# Varying a minibinder against a Bacteroidales flavodoxin-like protein

The target is a flavodoxin-like domain-containing protein from Bacteroidales, possibly one domain of it: MKTAILYLSKHGTTEKVARIIGDKLEEKDAELINLEKVQPSLDQYDRIIIGGSVYVGTVNKKLTSYCIENETLLAQKQLGLFVCGMEPDPDKQQTELETAFPKSLQGKAKATGFMGGEFILEKMNFMERFIVKKIAHTKVSSSNIHEETINLFVEKLKE

The starting minibinder has 63 residues: SIDEKIAETRAEMAETMAQIKKLEDEVAAHPGDGEPEKEAEIDPLYDLLHVLKDILNMFRAQQ

Predicted complex (target, then binder):
């Protein structure tokens, strides 16, 4: 089984979750690929896992466009789909997951998941930190990664 | 209060989205290489919107 984990990440949380998924798959040669840097040929992979961060109700348009452009090929693979975000309401988490990817891919995916997220001040630029200080009045990073959801996601992919 | 922080964050998000829309409309009105300085401003605004959304959700988790 040759696996690619494709992710699109600005502040590193989606990459971190992708690494956790790769480790839990226990596959020697699972490849982590940042779609911001490269768009690989997918033909060589048997399993594709795609992840992104949720912005205003959806993922980055680059990720959505990539999924649409490769929809037929992705539908032929063992497919996993995940998103990261800070949404606290489980029903809204599910809505964000369901709107992040084309419906055809949602129906073909062997596993999907909302993996939680992180709010890491150290990875923000100066303007972003300024707005955090102005509104939130905090200098504290926060992490709420849903490890049990990640475990169930990986278990489902392995079935 | 948490409600006031949520409202302030939503207002900042709305303002940021309006600025993005304005820039995207101006870039679309000059196809090709017409508005390179305005086009370069769009991605940082999406990045700011991402941070604002995370702040909003942190406050919503406290409701």
């Amino acid at each position: 089984m040759k696996t690619a984990i494709l992710y699109l990440s600005k502040h590193g949380t989606t990459e971190k979750v992708a690494r956790i998924i790769g480790d839990k798959l226990e596959e020697k040669d699972a490849e982590l690929i940042n779609l911001e840097k490269v768009q690989p040929s997918l033909d060589q992979y048997d399993r594709i896992i795609i992840g992104g961060s949720v912005y205003v109700g959806t993922v980055n348009k680059k990720l959505t466009s990539y999924c649409i452009e490769n929809e037929t090929l992705l539908a032929q693979k063992q497919l996993g789909l995940f998103v990261c975000g800070m949404e606290p309401d489980p029903d809204k988490q599910q809505t964000e997951l369901e709107t992040a990817f084309p419906k055809s891919l949602q129906g073909k995916a062997k596993a999907t998941g909302f993996m939680g997220g992180e709010f890491i001040l150290e990875k923000m630029n100066f303007m972003e930190r300024f707005i955090v200080k102005k509104i939130a009045h905090t200098k504290v990073s926060s992490s709420n990664i849903h490890e049990e959801t990640i475990n169930l996601f990986v278990e489902k992919l392995k079935e | 209060s948490i409600d006031e922080k949520i409202a302030e964050t939503r207002a900042e998000m709305a303002e940021t989205m309006a600025q993005i829309k304005k820039l995207e409309d101006e870039v679309a009105a000059h196809p090709g290489d017409g508005e390179p300085e305005k086009e370069a401003e769009i991605d940082p605004l999406y990045d700011l919107l991402h941070v604002l959304k995370d702040i909003l959700n942190m406050f919503r988790a406290q409701q």

The site includes a hydrophobic patch formed by target Phe119, Ile131, Val132 and Ile135, a strand carrying Tyr55 and Val56, and loops bearing Lys10 and Met86 through Pro88. The binder meets it mostly through helix 2, with some help from helix 1.

All structures here are computed, and the binding effects are predicted from them rather than measured. Each trial mutates the incumbent, the best binder so far, which is replaced only when a variant outranks it.

## Trial 1: Glu8Ser

What does Glu8Ser do to the interaction?

Result: Nothing notable is predicted. Glu8, on helix 1, rests against target Ile135, while serine finds no lasting partner. Binder Val51 and Met58 gain contacts with target Phe119 and Val140, respectively, without a net benefit.

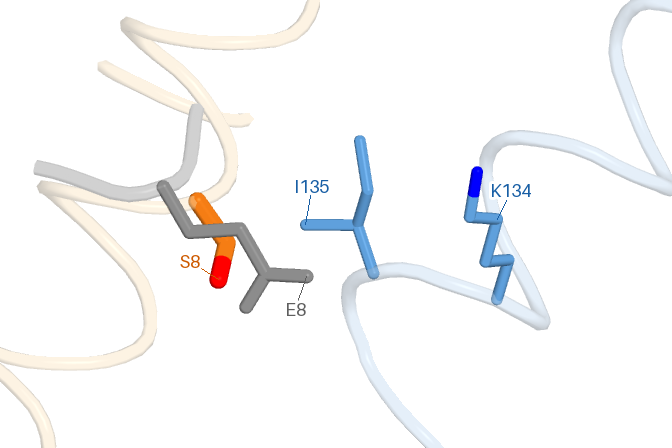
Glu8Ser near target Lys134 and Ile135, with the old side chain gray, the new one orange and target residues blue. Here and below, any dashes link polar atoms that lie close in one sampled model; the text goes by what most predictions agree on, which may be fewer bonds.

## Trial 2: Tyr46Gly/Leu48Ile

Does Tyr46Gly/Leu48Ile push affinity up or down?

Result: Far down, in the prediction. In the incumbent, Leu48 meets target Ile131 and Tyr46 has no steady partner. The variant cannot be placed reliably, so its contacts offer no explanation. Flexible glycine and beta-branched isoleucine may both destabilize helix 2.

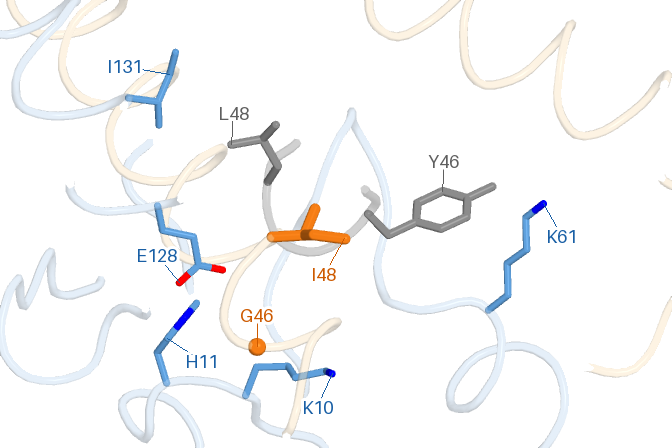
Tyr46Gly/Leu48Ile laid onto the earlier design's pose, near target Lys10, Glu128 and Ile131.

## Trial 3: Asp47Trp/Val51Tyr

Does the Asp47Trp/Val51Tyr variant bind more tightly or more loosely than the incumbent?

Result: More loosely, as modelled. Binder Asp47 forms a salt bridge with target Lys10, and Val51 sits against target Met124 and Glu128. Two large rings may crowd this stretch of helix 2, though the variant's pose is too uncertain to tell.

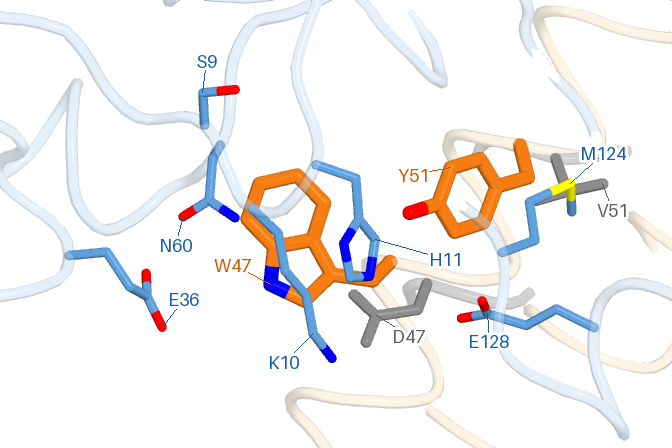
Asp47Trp/Val51Tyr with target Lys10, His11, Met124 and Glu128.

## Trial 4: Tyr46Glu/Lys53Asn

Following Tyr46Glu/Lys53Asn, how does the binder compare with the incumbent?

Result: It is predicted to bind better, and both mutations carry forward. Binder position 46 has no steady contact either way. Lys53 touches target Tyr55 and pairs with Glu96, whereas asparagine settles against target Val56. A short, neutral side chain may suit this strand enough to offset the lost salt bridge, but neither mutation is tested alone.

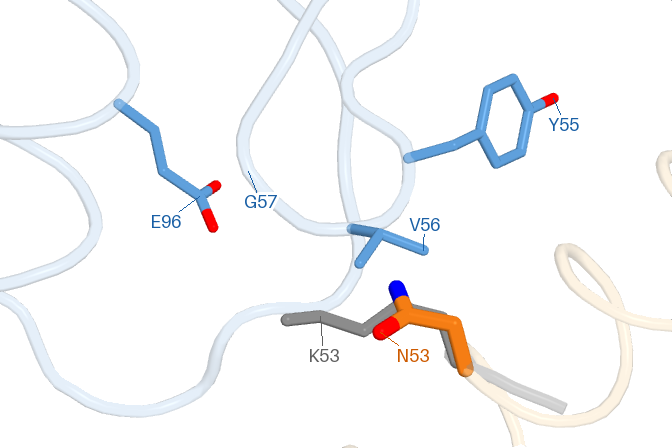
Lys53Asn with target Tyr55, Val56 and Glu96.

## Trial 5: Glu12Val/Asn57Tyr

What effect does Glu12Val/Asn57Tyr have on the interaction?

Result: It greatly loosens the modelled interaction. Valine only grazes target Ile135, which Glu12 leans on. Tyrosine keeps Asn57's contacts with target Met86, Glu87 and Pro88 and adds hydrogen bonds to Glu87 and Glu96. However, binder Arg60 and Ala61 lose target Pro88, so the ring may be wedging the helix end away.

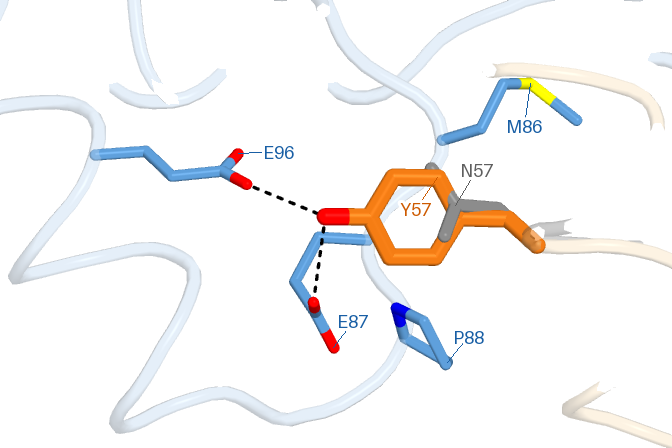
Asn57Tyr with target Met86, Glu87, Pro88 and Glu96.

## Trial 6: Asp47Met/Asn57Val

Which way does Asp47Met/Asn57Val move affinity?

Result: Predicted affinity falls steeply. Methionine touches target Lys10 and His11 but cannot form aspartate's salt bridge. Valine keeps only target Met86 from Asn57's partners, and binder Arg60 and Ala61 again leave target Pro88. That repeated loss suggests asparagine helps seat the helix on this loop.

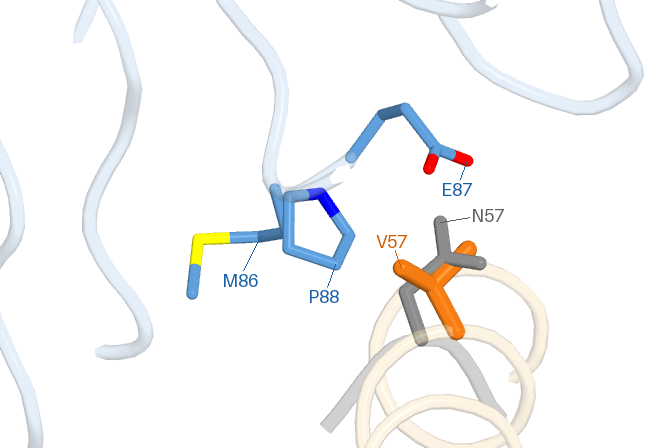
Asn57Val with target Met86, Glu87 and Pro88.

## Trial 7: Asp47Asn/His50Phe

Is binding tighter or looser with Asp47Asn/His50Phe?

Result: Neither, by prediction. Asparagine trades the salt bridge to target Lys10 for a hydrogen bond and removes a negative charge near target Glu128, effects that may cancel. Phenylalanine keeps His50's contact with target Tyr55 and also reaches Lys10.

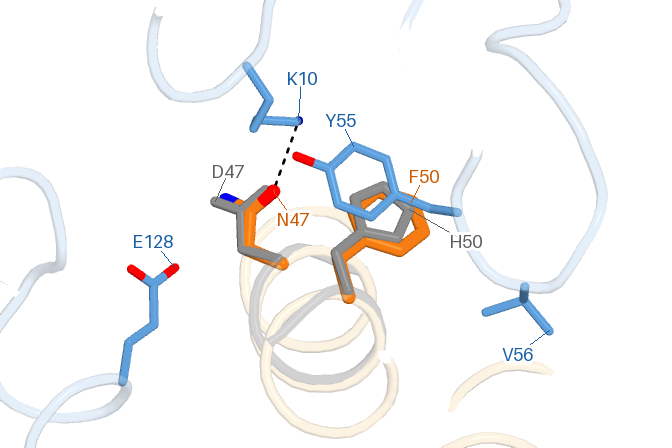
Asp47Asn/His50Phe with target Lys10, Tyr55 and Glu128.

## Trial 8: Asp47Arg

How does the binder compare after Asp47Arg?

Result: It is expected to bind comparably. Arginine leaves target Lys10 and forms a salt bridge with target Glu128 instead. This binder position lies between opposite charges, which may be why either sign finds a partner.

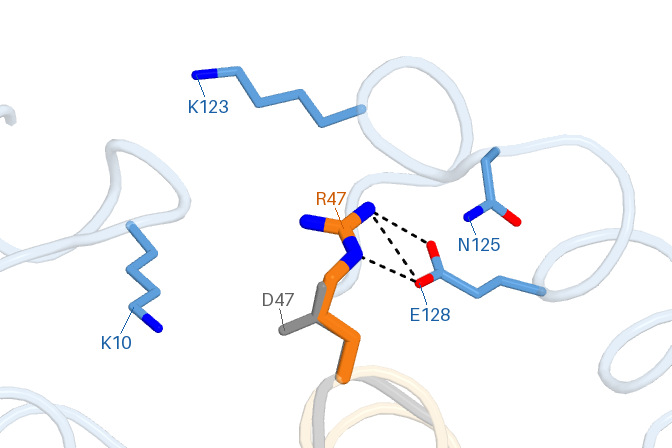
Asp47Arg with target Lys10 and Glu128.

## Trial 9: His50Phe/Asn53Ser

What does His50Phe/Asn53Ser do to the interaction?

Result: The predicted interaction holds. Where histidine meets only target Tyr55, phenylalanine also reaches target Lys10, His11 and Ser53. The binder's new serine touches target Tyr55 and hydrogen-bonds to the backbone of Val56, the residue asparagine rests on. These added contacts bring no clear gain.

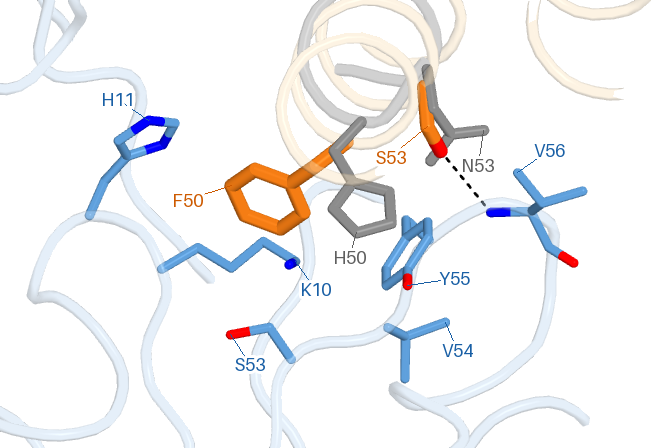
His50Phe/Asn53Ser with target Lys10, His11, Ser53, Tyr55 and Val56.

## Trial 10: Glu8Ala

Does Glu8Ala push affinity up or down?

Result: Up, in the prediction, and Ala8 joins the incumbent. Glu8 by now only brushes target Ile135, and alanine has no steady contact. Elsewhere, binder Glu24 gains a salt bridge to target Lys61, while binder Glu46 and Leu49 engage target Tyr55.

Those contacts also appear in trial 9, so they hardly explain the gain alone. Alanine favors helices more than serine does and may steady helix 1, although Glu8Ser was tried on an earlier incumbent.

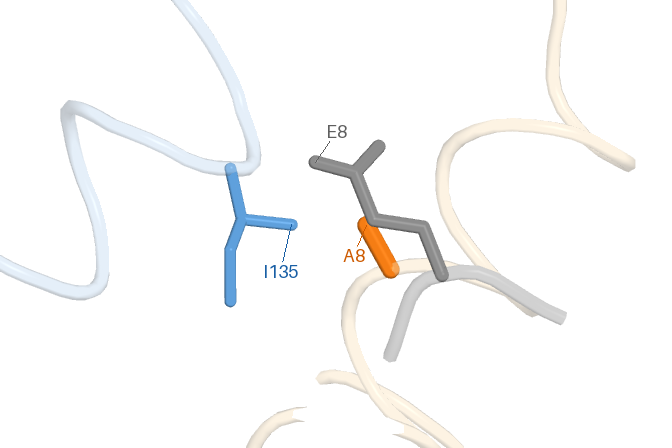
Glu8Ala with target Ile135.

## Trial 11: Asp47Asn/Leu49Ile

Does the Asp47Asn/Leu49Ile variant hold the target more tightly or more loosely?

Result: More loosely, as computed. Asparagine loses the salt bridge and only skims target Lys10 and Glu128. Leu49 lies against target Tyr55 and Val56, but isoleucine scarcely reaches Val56, and neighboring binder contacts with Tyr55 disappear. Since Asp47Asn is tolerated in trial 7, the altered branching at position 49 is the likelier cause.

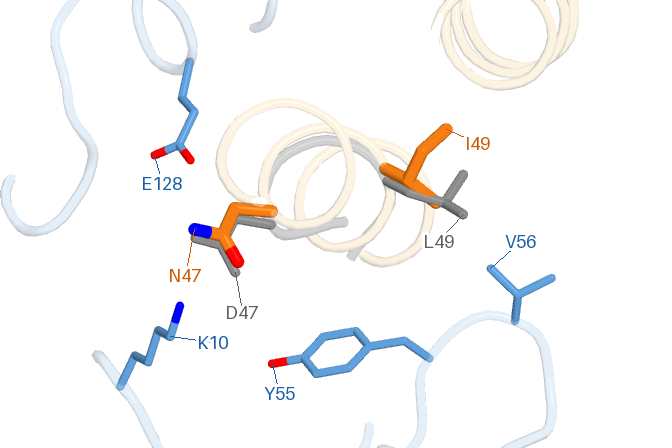
Asp47Asn/Leu49Ile with target Lys10, Tyr55, Val56 and Glu128.

## Trial 12: Lys5Thr

Following Lys5Thr, how does binding compare?

Result: Predicted binding is comparable. Lys5, early in helix 1, reaches target Ala136, while the shorter threonine just brushes Ile135. Binder Phe59 also loses target Ile135, so these contacts seem to have some slack.

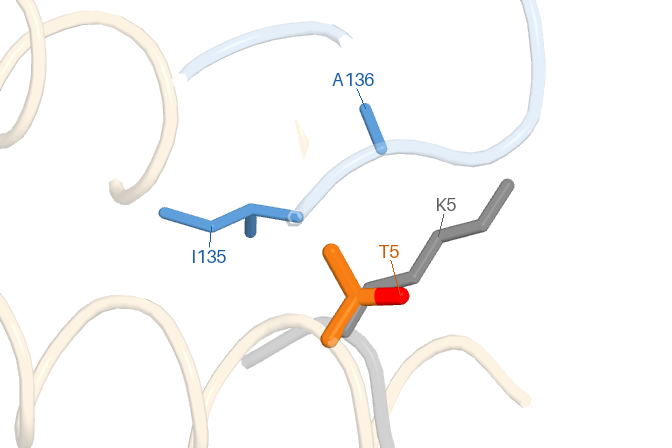
Lys5Thr with target Ile135 and Ala136.

## Trial 13: Asp47Glu

How does Asp47Glu affect the interaction?

Result: The modelled interaction holds. The longer acid still touches target Lys10 and remains near Glu128, but the salt bridge is gone. That bridge appears to contribute little overall.

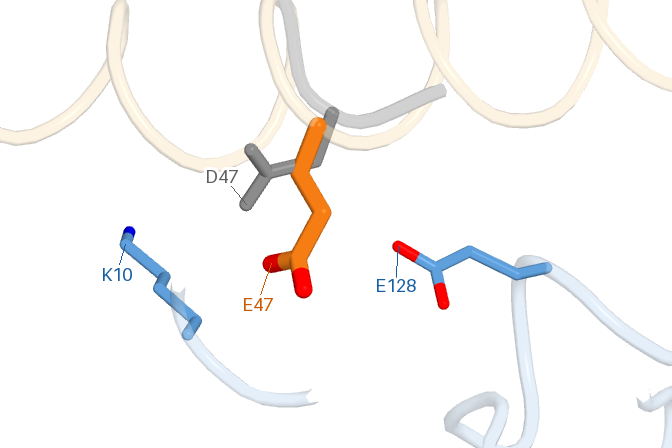
Asp47Glu with target Lys10 and Glu128.

## Trial 14: Asp47Asn/Phe59Lys

Does Asp47Asn/Phe59Lys raise or lower affinity?

Result: Neither, it seems from the prediction. Asparagine stays against target Lys10 without the charge pairing. Phe59 covers target Ile135 and Ala136, whereas lysine lies along Ile135 and hydrogen-bonds to its backbone. Lysine's long carbon chain may partly stand in for the ring.

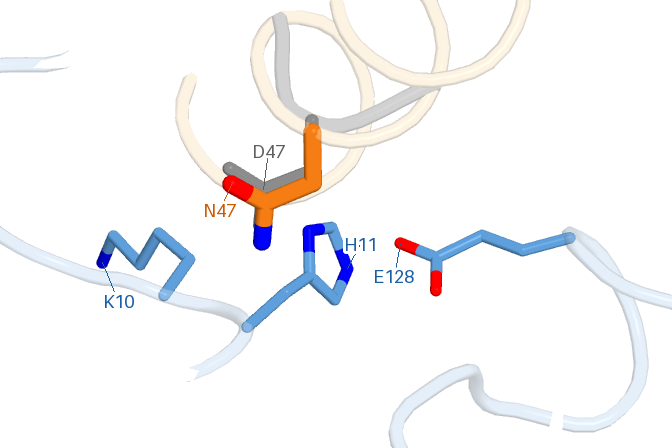
Asp47Asn with target Lys10, His11 and Glu128.

## Trial 15: His50Gln/Ile55Leu

Is the His50Gln/Ile55Leu variant a tighter or looser binder than the incumbent?

Result: Tighter, by prediction, and both mutations carry forward. Glutamine keeps histidine's contact with target Tyr55 and adds a hydrogen bond to target Ser53. Leucine retains isoleucine's hold on target Phe119 and Val132 and extends to Ile135, perhaps filling the hydrophobic patch better. Binder Met17 also gains target Val56. Either mutation, or both, could be responsible.

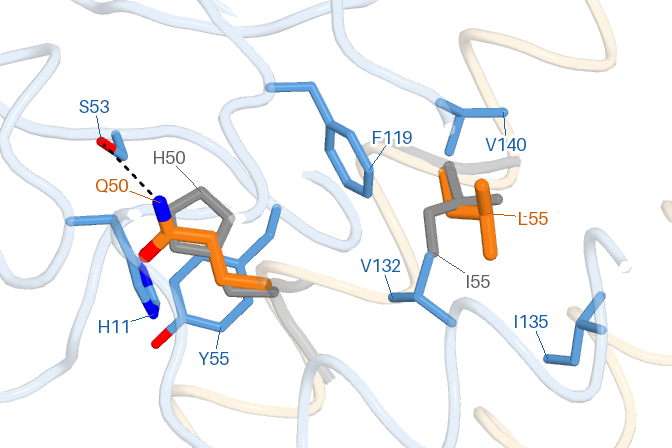
His50Gln/Ile55Leu with target Ser53, Tyr55, Phe119, Val132 and Ile135.

## Trial 16: Asn53Ser/Met58Val

How does the binder fare after Asn53Ser/Met58Val?

Result: It is predicted to bind about as well. Serine preserves asparagine's hydrogen bond to the target Val56 backbone. Met58 spans target Met86, Phe119, Val140 and Ser142, while valine keeps only Phe119. Binder Gln50 also loses its bond to target Ser53, suggesting that neither this bond nor methionine's reach is essential.

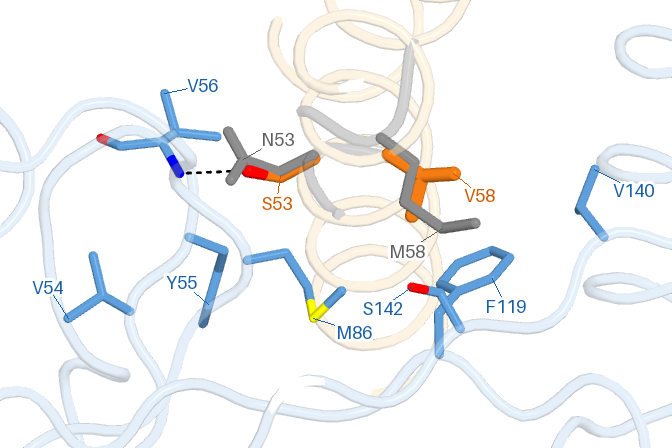
Asn53Ser/Met58Val with target Tyr55, Val56, Met86, Phe119 and Val140.

## Trial 17: Asp54Leu/Arg60Val

What does Asp54Leu/Arg60Val do to the interaction?

Result: It loosens the predicted interaction. Leucine meets target Met86 and Phe119, just as Asp54 does. Valine gives up Arg60's salt bridge with target Glu87 and most of its contact with Pro88. A weaker grip on that loop is a plausible cause, though leucine may contribute.

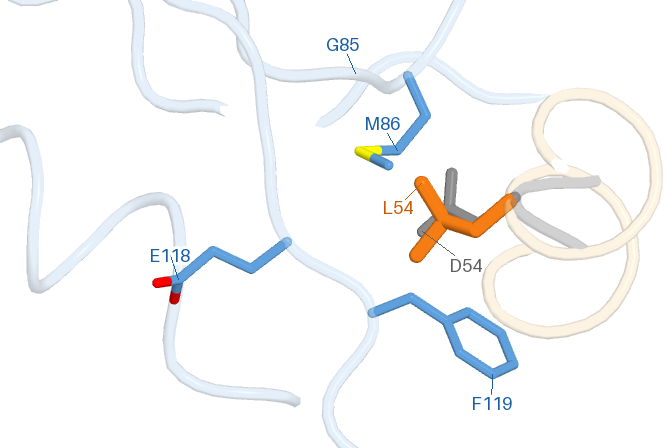
Asp54Leu with target Met86, Glu118 and Phe119.

## Trial 18: Leu49Tyr/Leu55Ala

Which way does Leu49Tyr/Leu55Ala push affinity?

Result: Sharply down, as modelled. Tyrosine keeps Leu49's contact with target Val56 but loses target Tyr55. Alanine still touches target Phe119 but falls short of Val132 and Ile135, probably leaving a hydrophobic gap. Salt bridges to target Lys61 and Lys62 vanish too.

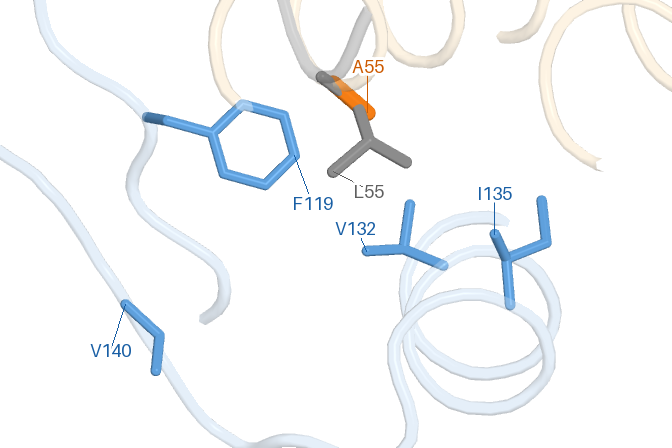
Leu55Ala with target Phe119, Val132 and Ile135.

## Trial 19: Glu12Asp/Val51Asn

Does the Glu12Asp/Val51Asn variant bind more tightly or more loosely?

Result: More loosely, in the prediction. The shorter aspartate hardly reaches Glu12's partners, target Ile131 and Ile135. Asparagine keeps target Met124 and hydrogen-bonds to Glu128, but loses valine's contact with Phe119. The new bond may not repay the cost of burying a polar group.

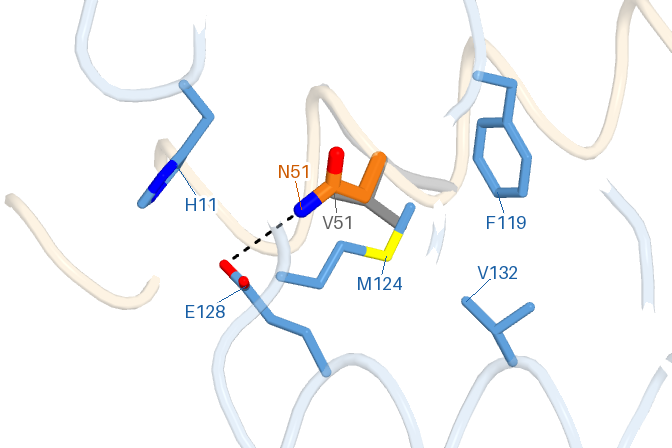
Val51Asn with target Phe119, Met124 and Glu128.

## The final incumbent: Glu8Ala/Tyr46Glu/His50Gln/Lys53Asn/Ile55Leu

The best design overall combines trials 4, 10 and 15: SIDEKIAATRAEMAETMAQIKKLEDEVAAHPGDGEPEKEAEIDPLEDLLQVLNDLLNMFRAQQ

It is predicted to bind far better than the start, and its interface is modelled with confidence.

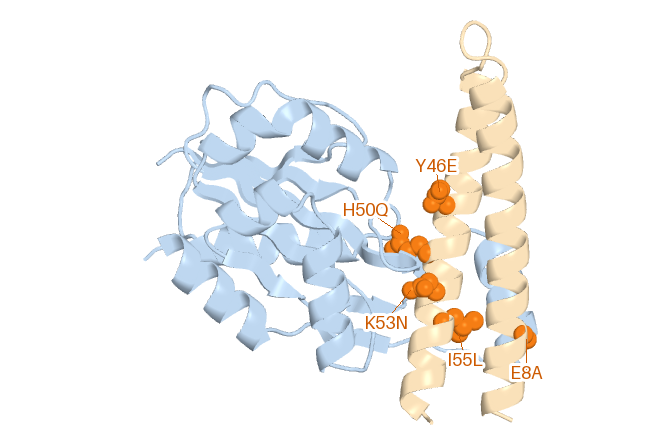
The final complex, with the target pale blue, the binder pale orange and side chains that differ from the start as orange spheres.

## What this target wants from a binder

The predictions favor a helix 2 with well-fitted hydrophobic side chains: Leu55 against target Phe119, Val132 and Ile135, Val51 against target Phe119 and Met124, Leu48 on target Ile131, and Leu49 on target Tyr55 and Val56.

Around these, they favor polar residues. Binder Glu46, Gln50 and a small asparagine or serine at 53 line the target's Tyr55 strand, while Asn57 and Arg60 hold its Met86 to Pro88 loop. On helix 1, alanine is preferred at 8. Binder position 47 accepts either charge or asparagine, and positions 5, 58 and 59 show some latitude.

The predictions argue against glycine within helix 2, bulky rings at 47 and 51 together, a polar residue at 51, reshaping Leu49, replacing Asn57, and shortening Glu12, Leu55 or Arg60. These warnings all come from paired mutations, so the blame on any single position remains an inference.